Researcher: A tryptophan on a strand stands out in this site on the Phyllobacteriaceae head-tail adaptor protein. The binder is an antibody Fv.

Target: MAREPVDPGRLRTQFALQQLSAAPDAHGGFTEVWTHVAFVWGVVEATGPSEPVRAGDAEPVIARTIVLRADPRVQPAMRLIAGTERFIVGTVHDPDMTGRFLECRVETEVPA

Starting design: VH: QITLKESGPTLVKPTQTLTLTCTFSGFSFSDKDSLVSWIRQPPGKALEWLASINPNDIKAYNPSLKSRLTVTKDTSKNQVVLTMTNMDPVDTATYYCARVDDPTFDYWGQGTLVTVSS VL: DIQMTQSPSSLSTSVGDRVTITCRASQDIADQLAWYQQKPGKAPKLLIYDADSLESGVASRFSGSGSGTDFTFTISSLQPEDVATYFCQQTMISPATFGQGTKLEIK

Predicted complex (target, then binder):
């Protein structure tokens, strides 16, 4: 069964890919910081805010889909930054089995 | 019309610090997709990527040169500045700034030749 | 780092001839390859991205093909203004790396 090809001309959004690292603090301990890994290109798919799941689920979740050009460094728990938006990567898979793209299920990072 | 132009010294002595400025027009860092890079080309040799900076002030450096490079920007002036410390004659090259679009370099400055010699 | 190797290193041919230049990557880069033209004393100009997609405003005599590790750049009918050095770039993995170039001349 043929998969629908991803249109690379639509992957115009630049994201900064970050990973969480431990850095020494001034007091002999550590703090967590986001460190830059790579710039990657993609698009946030227009899925809108997540809606409440079916009856029985407790809370709505804001989830999005981002399609990226393939980069083997993209992994779950990493962060994607585009302008003021920050996304935490949940799952990553190859949407058309060509090795050219990654499809990421992400959630908007909640402000502290 | 998108343009970029490099400016700075054309002659630098060994051990000195090189500072180059890229001034661009036709786009700005208020465009969230903008990424500007510095690339050099030693005479007769392949191009080598040096550094990139985006609108969020996120920076990436060529790992082989990272300890010698600093890239900064001035969004209001449409400028990107490269600083490279401890220059050596092997660093003689034409230095370009370029805009990155979808991991290619679609617009380049004319380049500036920097010669490192006593 | 991904090494990019071009061949030939130089080429001299006649107006109207078909020109073929190859680029090989040291590992699989899918279709993530660009081709550039650099005329003497000028900055590079992007011609082709994603191995076979023509950049806007670029003449249709330029084309590219390939995937994986082996890539080909073609000028279908050489014109006098095509005197330049041509080089490839892999766009898959940082740092960006470039082929050493193919110098094209008209005899």
């Amino acid at each position: 069964m043929a998969r629908e090809p991803v249109d690379p001309g639509r992957l115009r959004t630049q994201f900064a890919l970050q990973q969480l690292s431990a850095a020494p603090d001034a007091h002999g301990g550590f703090t967590e910081v986001w460190t830059h890994v790579a710039f990657v290109w993609g698009v946030v798919e227009a899925t809108g805010p997540s809606e409440p799941v079916r009856a029985g689920d407790a809370e709505p979740v804001i989830a999005r889909t981002i399609v990226l050009r393939a980069d083997p460094r993209v992994q779950p728990a990493m962060r994607l930054i585009a302008g003021t938006e920050r996304f935490i990567v949940g799952t990553v898979h190859d949407p058309d089995m060509t090795g050219r793209f990654l499809e990421c299920r992400v959630e908007t990072e909640v402000p502290a | 019309q998108i343009t970029l132009k490099e400016s700075g010294p054309t002659l630098v002595k060994p051990t000195q610090t090189l500072t180059l400025t890229c001034t661009f027009s036709g786009f700005s860092f208020s465009d969230k997709d903008s990424l500007v890079s510095w690339i050099r080309q030693p005479p007769g040799k392949a191009l080598e990527w040096l550094a990139s900076i985006n609108p969020n002030d996120i920076k990436a450096y060529n790992p082989s040169l990272k300890s010698r490079l600093t890239v900064t920007k001035d969004t209001s002036k449409n400028q990107v500045v490269l600083t490279m410390t401890n220059m050596d004659p092997v660093d003689t090259a034409t230095y370009y700034c370029a805009r990155v679009d979808d991991p290619t370099f679609d617009y380049w400055g004319q380049g500036t030749l920097v010669t490192v010699s006593s | 780092d991904i090494q990019m190797t071009q061949s030939p290193s130089s080429l001299s041919t006649s107006v109207g001839d078909r020109v073929t230049i190859t680029c090989r990557a040291s590992q699989d880069i899918a279709d993530q390859l660009a081709w550039y033209q650099q005329k003497p004393g000028k900055a590079p100009k992007l011609l082709i991205y994603d191995a076979d997609s023509l950049e806007s405003g670029v003449a249709s005599r330029f084309s590219g093909s390939g995937s994986g590790t082996d890539f080909t750049f073609t000028i279908s009918s050489l014109q006098p203004e095509d005197v330049a050095t041509y080089f490839c770039q892999q766009t898959m993995i940082s740092p960006a790396t470039f082929g050493q170039g193919t110098k094209l001349e008209i005899k």

How do they meet?

Modeller: Structures and binding effects alike are computed here, not measured. Numbering is sequential along each chain; H: and L: mark the heavy and light chains, and target residues have no prefix. That tryptophan, Trp41, and nearby Phe39 lie against the heavy-chain loops, while binder aspartates pair with Arg12, Arg69 and Arg100. Each mutant is compared with the template, the best design so far.

Researcher: L:Asp50 in CDR-L2 forms a salt bridge with Arg69. How would you classify L:D50E?

Modeller: As strongly affinity-reducing in the prediction, with no reliable pose. Glutamate keeps the charge but adds a methylene, so the bridge probably depends on reach.

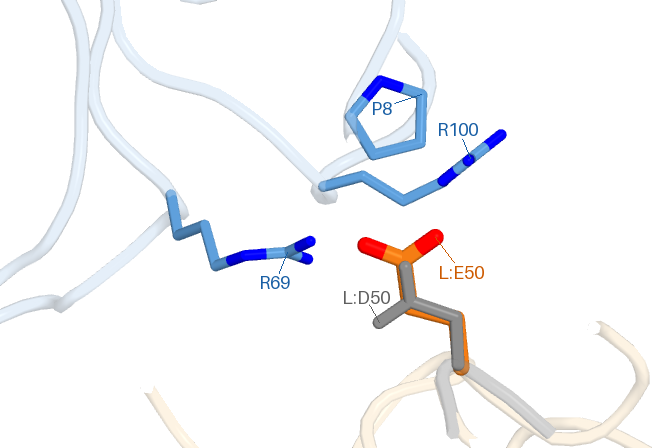
L:D50E overlaid on the template pose near Pro8, Arg69 and Arg100, with the old side chain gray, the new one orange and target residues blue. The close-ups each come from a single predicted structure, whose polar contacts are dashed; a bond that most other predictions lack is treated as absent in the text.

Researcher: H:Asn54 in CDR-H2 hydrogen-bonds to Gln14 and rests against Phe39. Would dropping H:N54F mean missing a better binder?

Modeller: No, predicted binding declines steeply, and the pose is uncertain. Phenylalanine cannot make that hydrogen bond and may be too bulky.

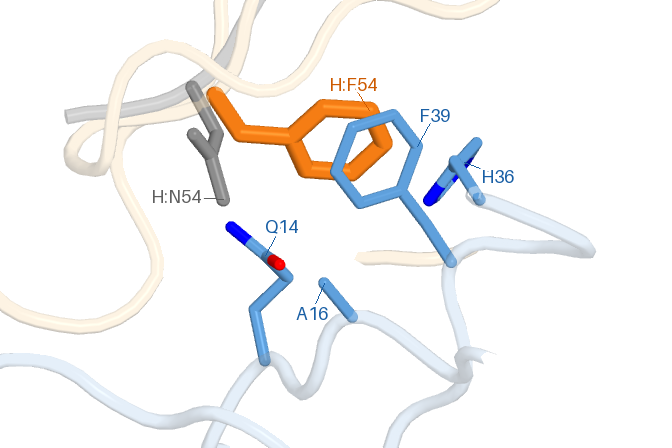
H:N54F overlaid on the template pose near Gln14, Ala16, His36 and Phe39.

Researcher: H:Leu35 in CDR-H1 touches Phe39 and Trp41, and L:Asp31 in CDR-L1 pairs with Arg100. Is H:L35R with L:D31I a gain or a loss?

Modeller: A large predicted loss, without a dependable pose. Putting charge into a hydrophobic contact could hurt, as could removing a salt bridge; their effects aren't separated.

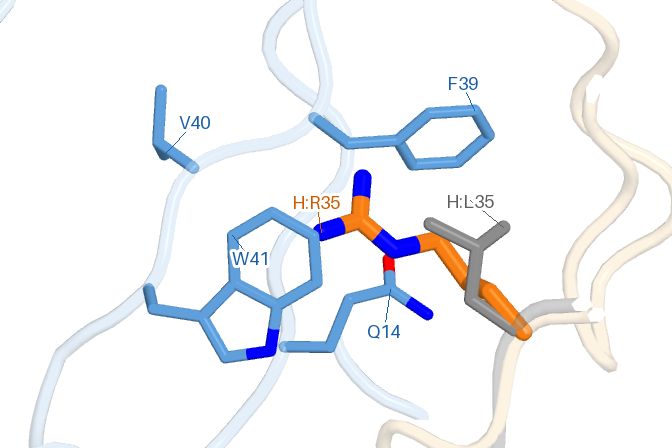
H:L35R overlaid on the template pose near Gln14, Phe39 and Trp41.

Researcher: H:Lys32 in CDR-H1 grazes Gln14 and Gly83, while L:Gln32 in CDR-L1 brushes Arg69, Ala70 and Arg100. Evaluate H:K32Q with L:Q32R.

Modeller: Predicted affinity increases, and both mutations enter the template. H:Gln32 settles against Gly83, and L:Arg32 against Arg69 despite their like charges. Closer packing may outweigh the repulsion, but neither mutation can be credited alone.

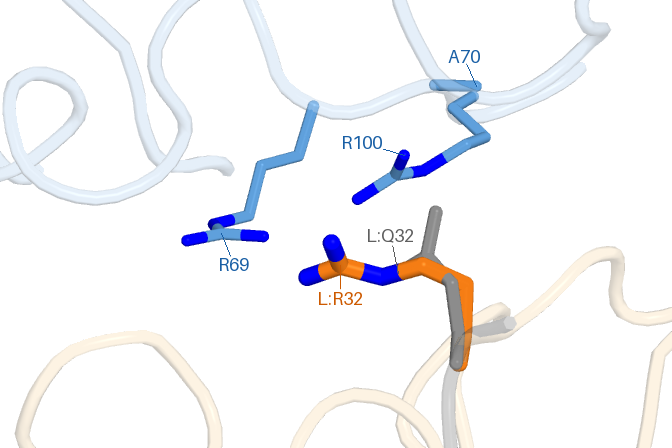
L:Q32R beside Arg69, Ala70 and Arg100.

Researcher: H:Ile58 in CDR-H2 contacts Ala16, His36, Phe39 and Ile81. Does H:I58Q push affinity up or down?

Modeller: Far down, by prediction, leaving the pose unresolved. A polar amide probably suits this largely hydrophobic patch poorly.

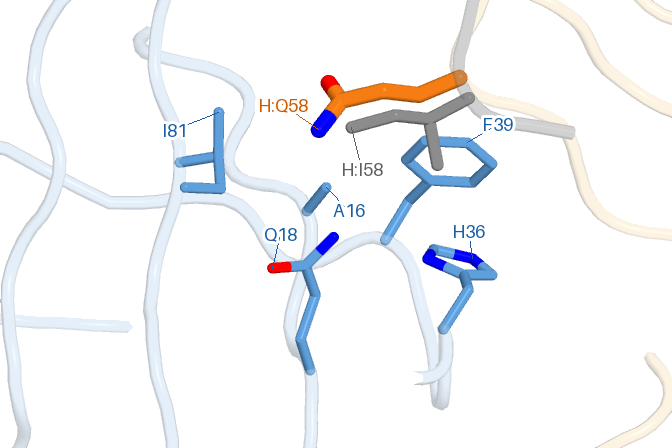
H:I58Q overlaid on the template pose near Ala16, His36, Phe39 and Ile81.

Researcher: L:Arg32 lies against Arg69. Is L:R32P good or bad news?

Modeller: Bad news for predicted binding. Proline makes no lasting target contact, although the L:Met92 backbone gains a hydrogen bond to Arg73. Arginine's packing may be worth its charge penalty, or proline may distort the loop.

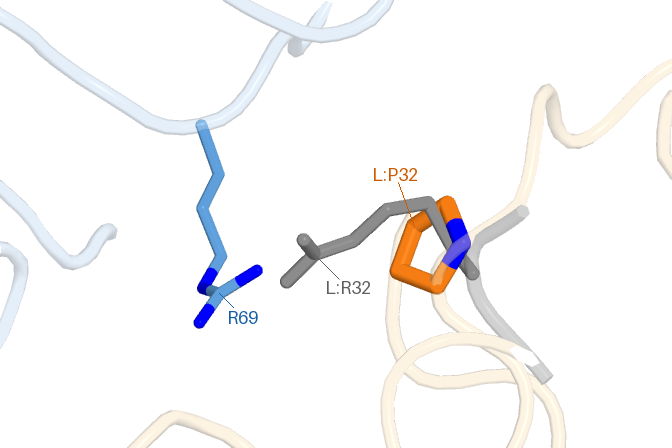
L:R32P beside Arg69.

Researcher: Classify H:N54D, at the asparagine touching Gln14 and Phe39.

Modeller: Strongly affinity-reducing, as modelled, with no trustworthy pose. Aspartate is nearly the same size, which suggests that the amide's neutrality or hydrogen-bond donor matters.

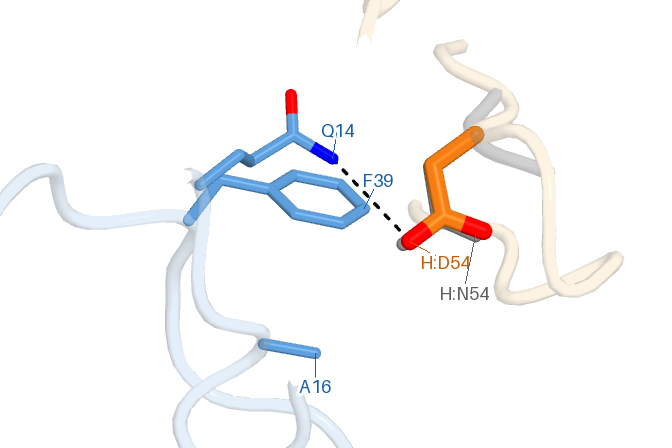
H:N54D beside Gln14, Ala16 and Phe39.

Researcher: H:Asn56 in CDR-H2 hydrogen-bonds to the Gly83 backbone, and H:Pro103 in CDR-H3 touches Trp41 and Arg69. Would I miss a better binder by dropping H:N56L with H:P103N?

Modeller: No, expected binding falls sharply, and no clear pose emerges. The lost hydrogen bond or the lost proline ring could be responsible; this pair cannot say which.

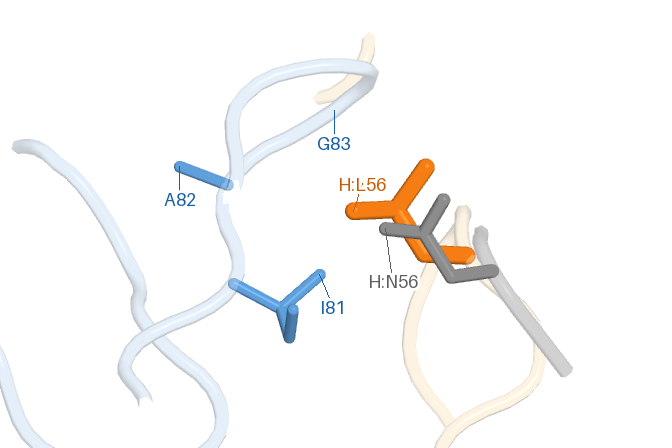
H:N56L overlaid on the template pose near Ile81, Ala82 and Gly83.

Researcher: H:Ala60 in CDR-H2 touches Phe39, as does H:Asn54, the partner of Gln14. Is H:N54S with H:A60R a gain or a loss?

Modeller: A heavy computed loss, with the placement uncertain. Serine may fall short of Gln14, arginine may crowd Phe39, or both.

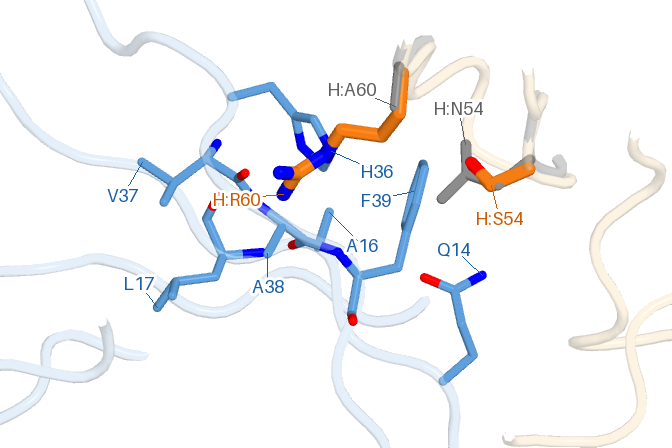
H:N54S and H:A60R overlaid on the template pose near Gln14, His36, Ala38 and Phe39.

Researcher: H:Asp33 in CDR-H1 only skims Arg12, Thr13 and Gln14, while L:Met92 in CDR-L3 rests on Ala70. Evaluate H:D33S with L:M92E.

Modeller: Modelled affinity decreases greatly, with no reliable pose. Replacing methionine's nonpolar contact with a charge is a plausible cause, but the serine may contribute.

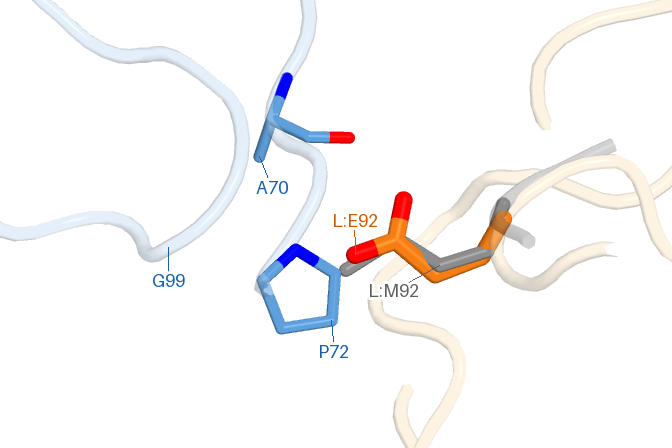
L:M92E overlaid on the template pose near Ala70, Pro72 and Gly99.

Researcher: The backbone of L:Ser94 in CDR-L3 hydrogen-bonds to Arg73, and H:Asn54 meets Gln14 and Phe39. Does H:N54L with L:S94L move affinity up or down?

Modeller: Sharply down in the prediction, and the pose is unsettled. Losing the H:Asn54 amide would fit the earlier mutants, though L:S94L isn't tested alone.

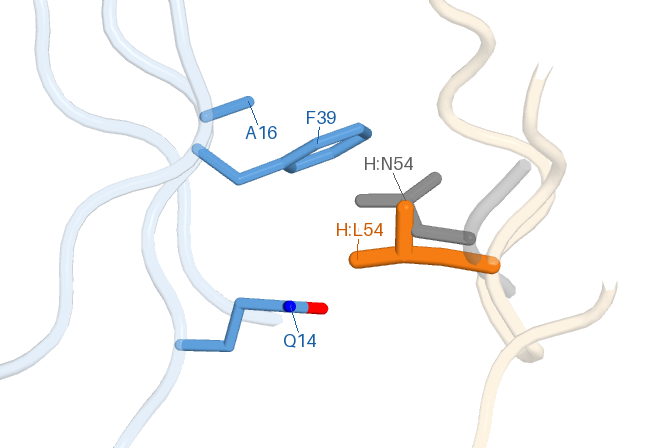
H:N54L beside Gln14, Ala16 and Phe39.

Researcher: H:Pro103 sits against Trp41 and Arg69. What kind of news is H:P103R?

Modeller: Very bad news for predicted binding, with no convincing pose. A long, positive side chain may crowd Trp41 and repel Arg69.

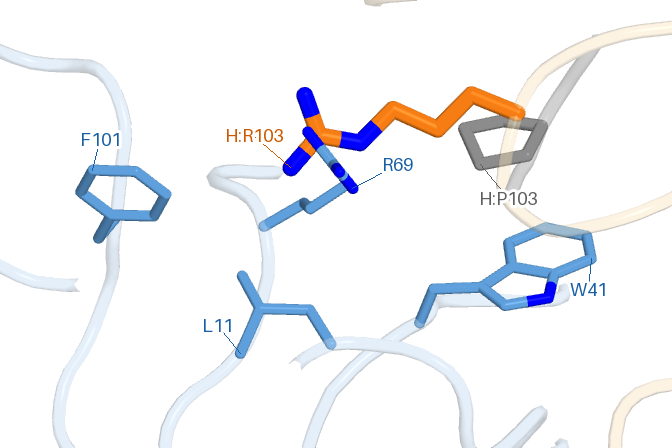
H:P103R overlaid on the template pose near Leu11, Trp41, Arg69 and Phe101.

Researcher: Classify H:N56L alone, at the asparagine bonded to the Gly83 backbone.

Modeller: Predicted to be strongly affinity-reducing, without a secure pose. Leucine's side chain cannot make that hydrogen bond, and this mutation could by itself account for the earlier result with H:P103N.

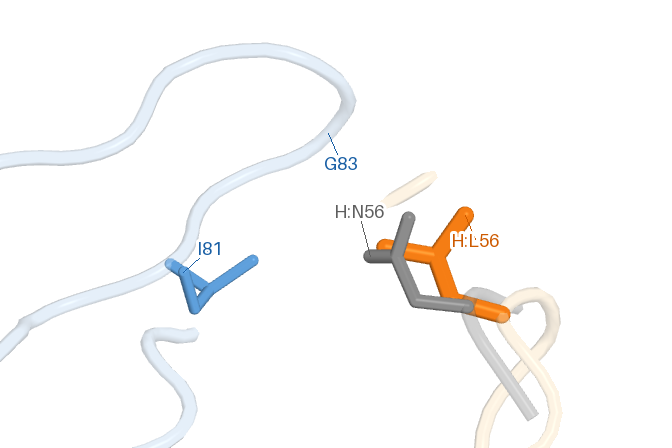
H:N56L beside Ile81 and Gly83.

Researcher: On the current template, H:Asn54 still contacts Gln14 and Phe39. Would skipping H:N54F here mean missing a better binder?

Modeller: No, computed binding again declines steeply and the pose is doubtful. The two mutations at position 32 apparently don't compensate for the missing amide.

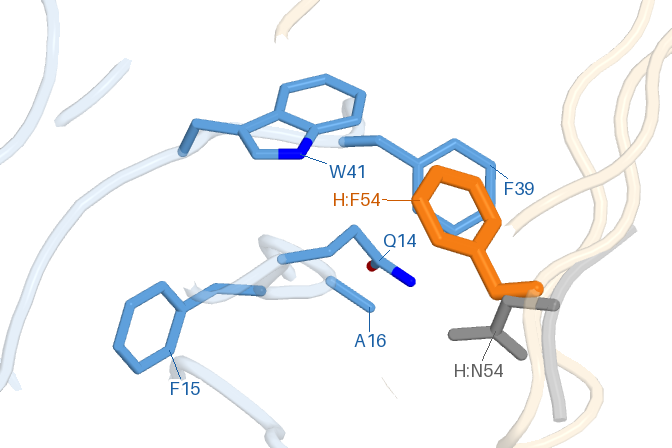
H:N54F overlaid on the template pose near Gln14, Ala16, Phe39 and Trp41.

Researcher: L:Ser94 reaches Arg73 through its backbone. Is L:S94E a gain or a loss?

Modeller: A predicted gain, so it joins the template. Glutamate now lies against Ala38, suggesting that its length reaches surface that serine cannot.

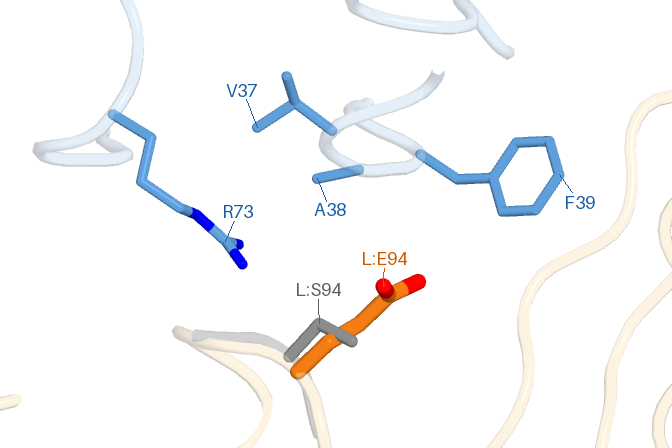
L:S94E beside Val37, Ala38, Phe39 and Arg73.

Researcher: In this template, H:Pro103 touches Trp41. Evaluate H:P103N.

Modeller: Predicted affinity increases greatly, and this mutant becomes the template. Asparagine keeps the Trp41 contact, while H:Asp33 gains packing against Thr13 and a hydrogen bond from its backbone to Gln14. Replacing rigid proline with a compact, neutral residue may let the loops settle without arginine's bulk and charge. The local contact alone doesn't explain so large a gain.

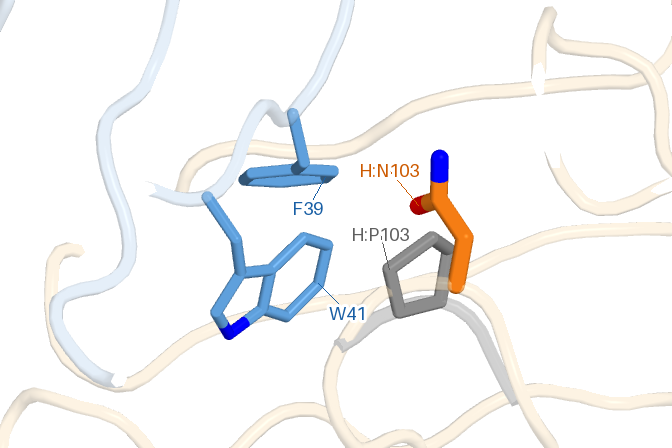
H:P103N beside Phe39 and Trp41.

Researcher: L:Arg32 still rests against the like-charged Arg69. Does L:R32Y push affinity up or down?

Modeller: Down, as predicted, so arginine stays. Yet tyrosine touches Arg69 and Arg100 and hydrogen-bonds to the Arg100 backbone, while H:Ser52 meets Phe39 and H:Asn103 gains a hydrogen bond to Trp41. These contacts don't explain the decline.

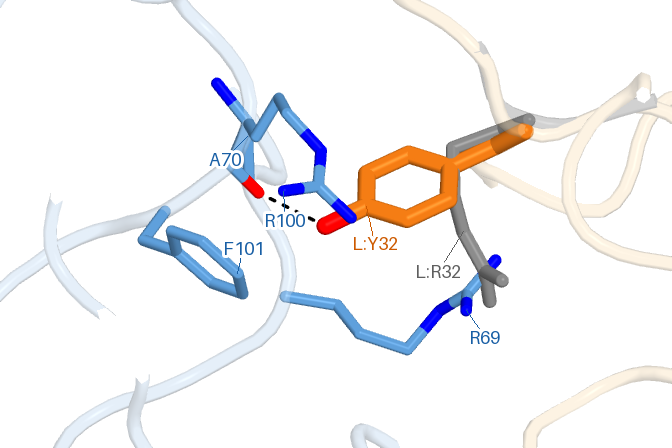
L:R32Y beside Arg69, Ala70, Arg100 and Phe101.

Researcher: Which design is best overall?

Modeller: The one carrying H:K32Q, H:P103N, L:Q32R and L:S94E. It is predicted to bind far better than the start, with a confidently modelled interface. In it, L:Glu94 also hydrogen-bonds to the Phe39 backbone and, through its own backbone, to Arg73.

Final design: VH: QITLKESGPTLVKPTQTLTLTCTFSGFSFSDQDSLVSWIRQPPGKALEWLASINPNDIKAYNPSLKSRLTVTKDTSKNQVVLTMTNMDPVDTATYYCARVDDNTFDYWGQGTLVTVSS VL: DIQMTQSPSSLSTSVGDRVTITCRASQDIADRLAWYQQKPGKAPKLLIYDADSLESGVASRFSGSGSGTDFTFTISSLQPEDVATYFCQQTMIEPATFGQGTKLEIK

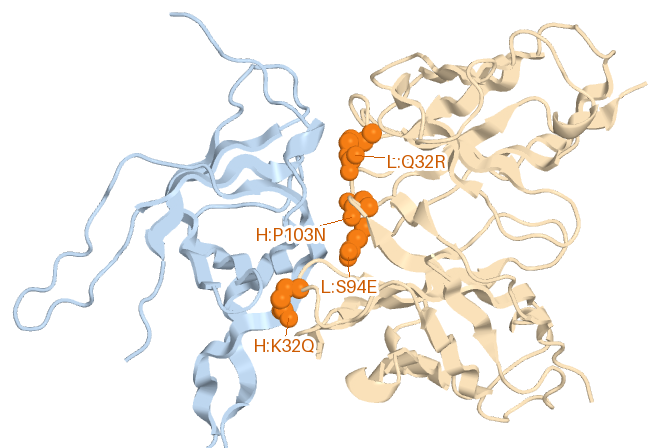
The final complex, with the target pale blue, the binder pale orange and side chains that differ from the start as orange spheres.

Researcher: What does this target want from a binder?

Modeller: The predictions favor nonpolar cover for Phe39 and Trp41, supplied by H:Leu35, H:Ile58, H:Ala60 and H:Val100. Around it they favor compact, neutral amides: H:Asn54 for Gln14, H:Asn56 for the Gly83 backbone and H:Asn103 against Trp41. The target's arginines take aspartates, with H:Asp101 at Arg12, H:Asp102 and L:Asp50 at Arg69, and L:Asp31 at Arg100, though only L:Asp50 is varied alone. L:Glu94 near Ala38 is favored too, as is the combination of H:Gln32 and L:Arg32.

They argue against replacing H:Asn54, removing the H:Asn56 amide, making H:Ile58 polar, lengthening L:Asp50, putting arginine at H:103, or trading L:Arg32 for proline or tyrosine.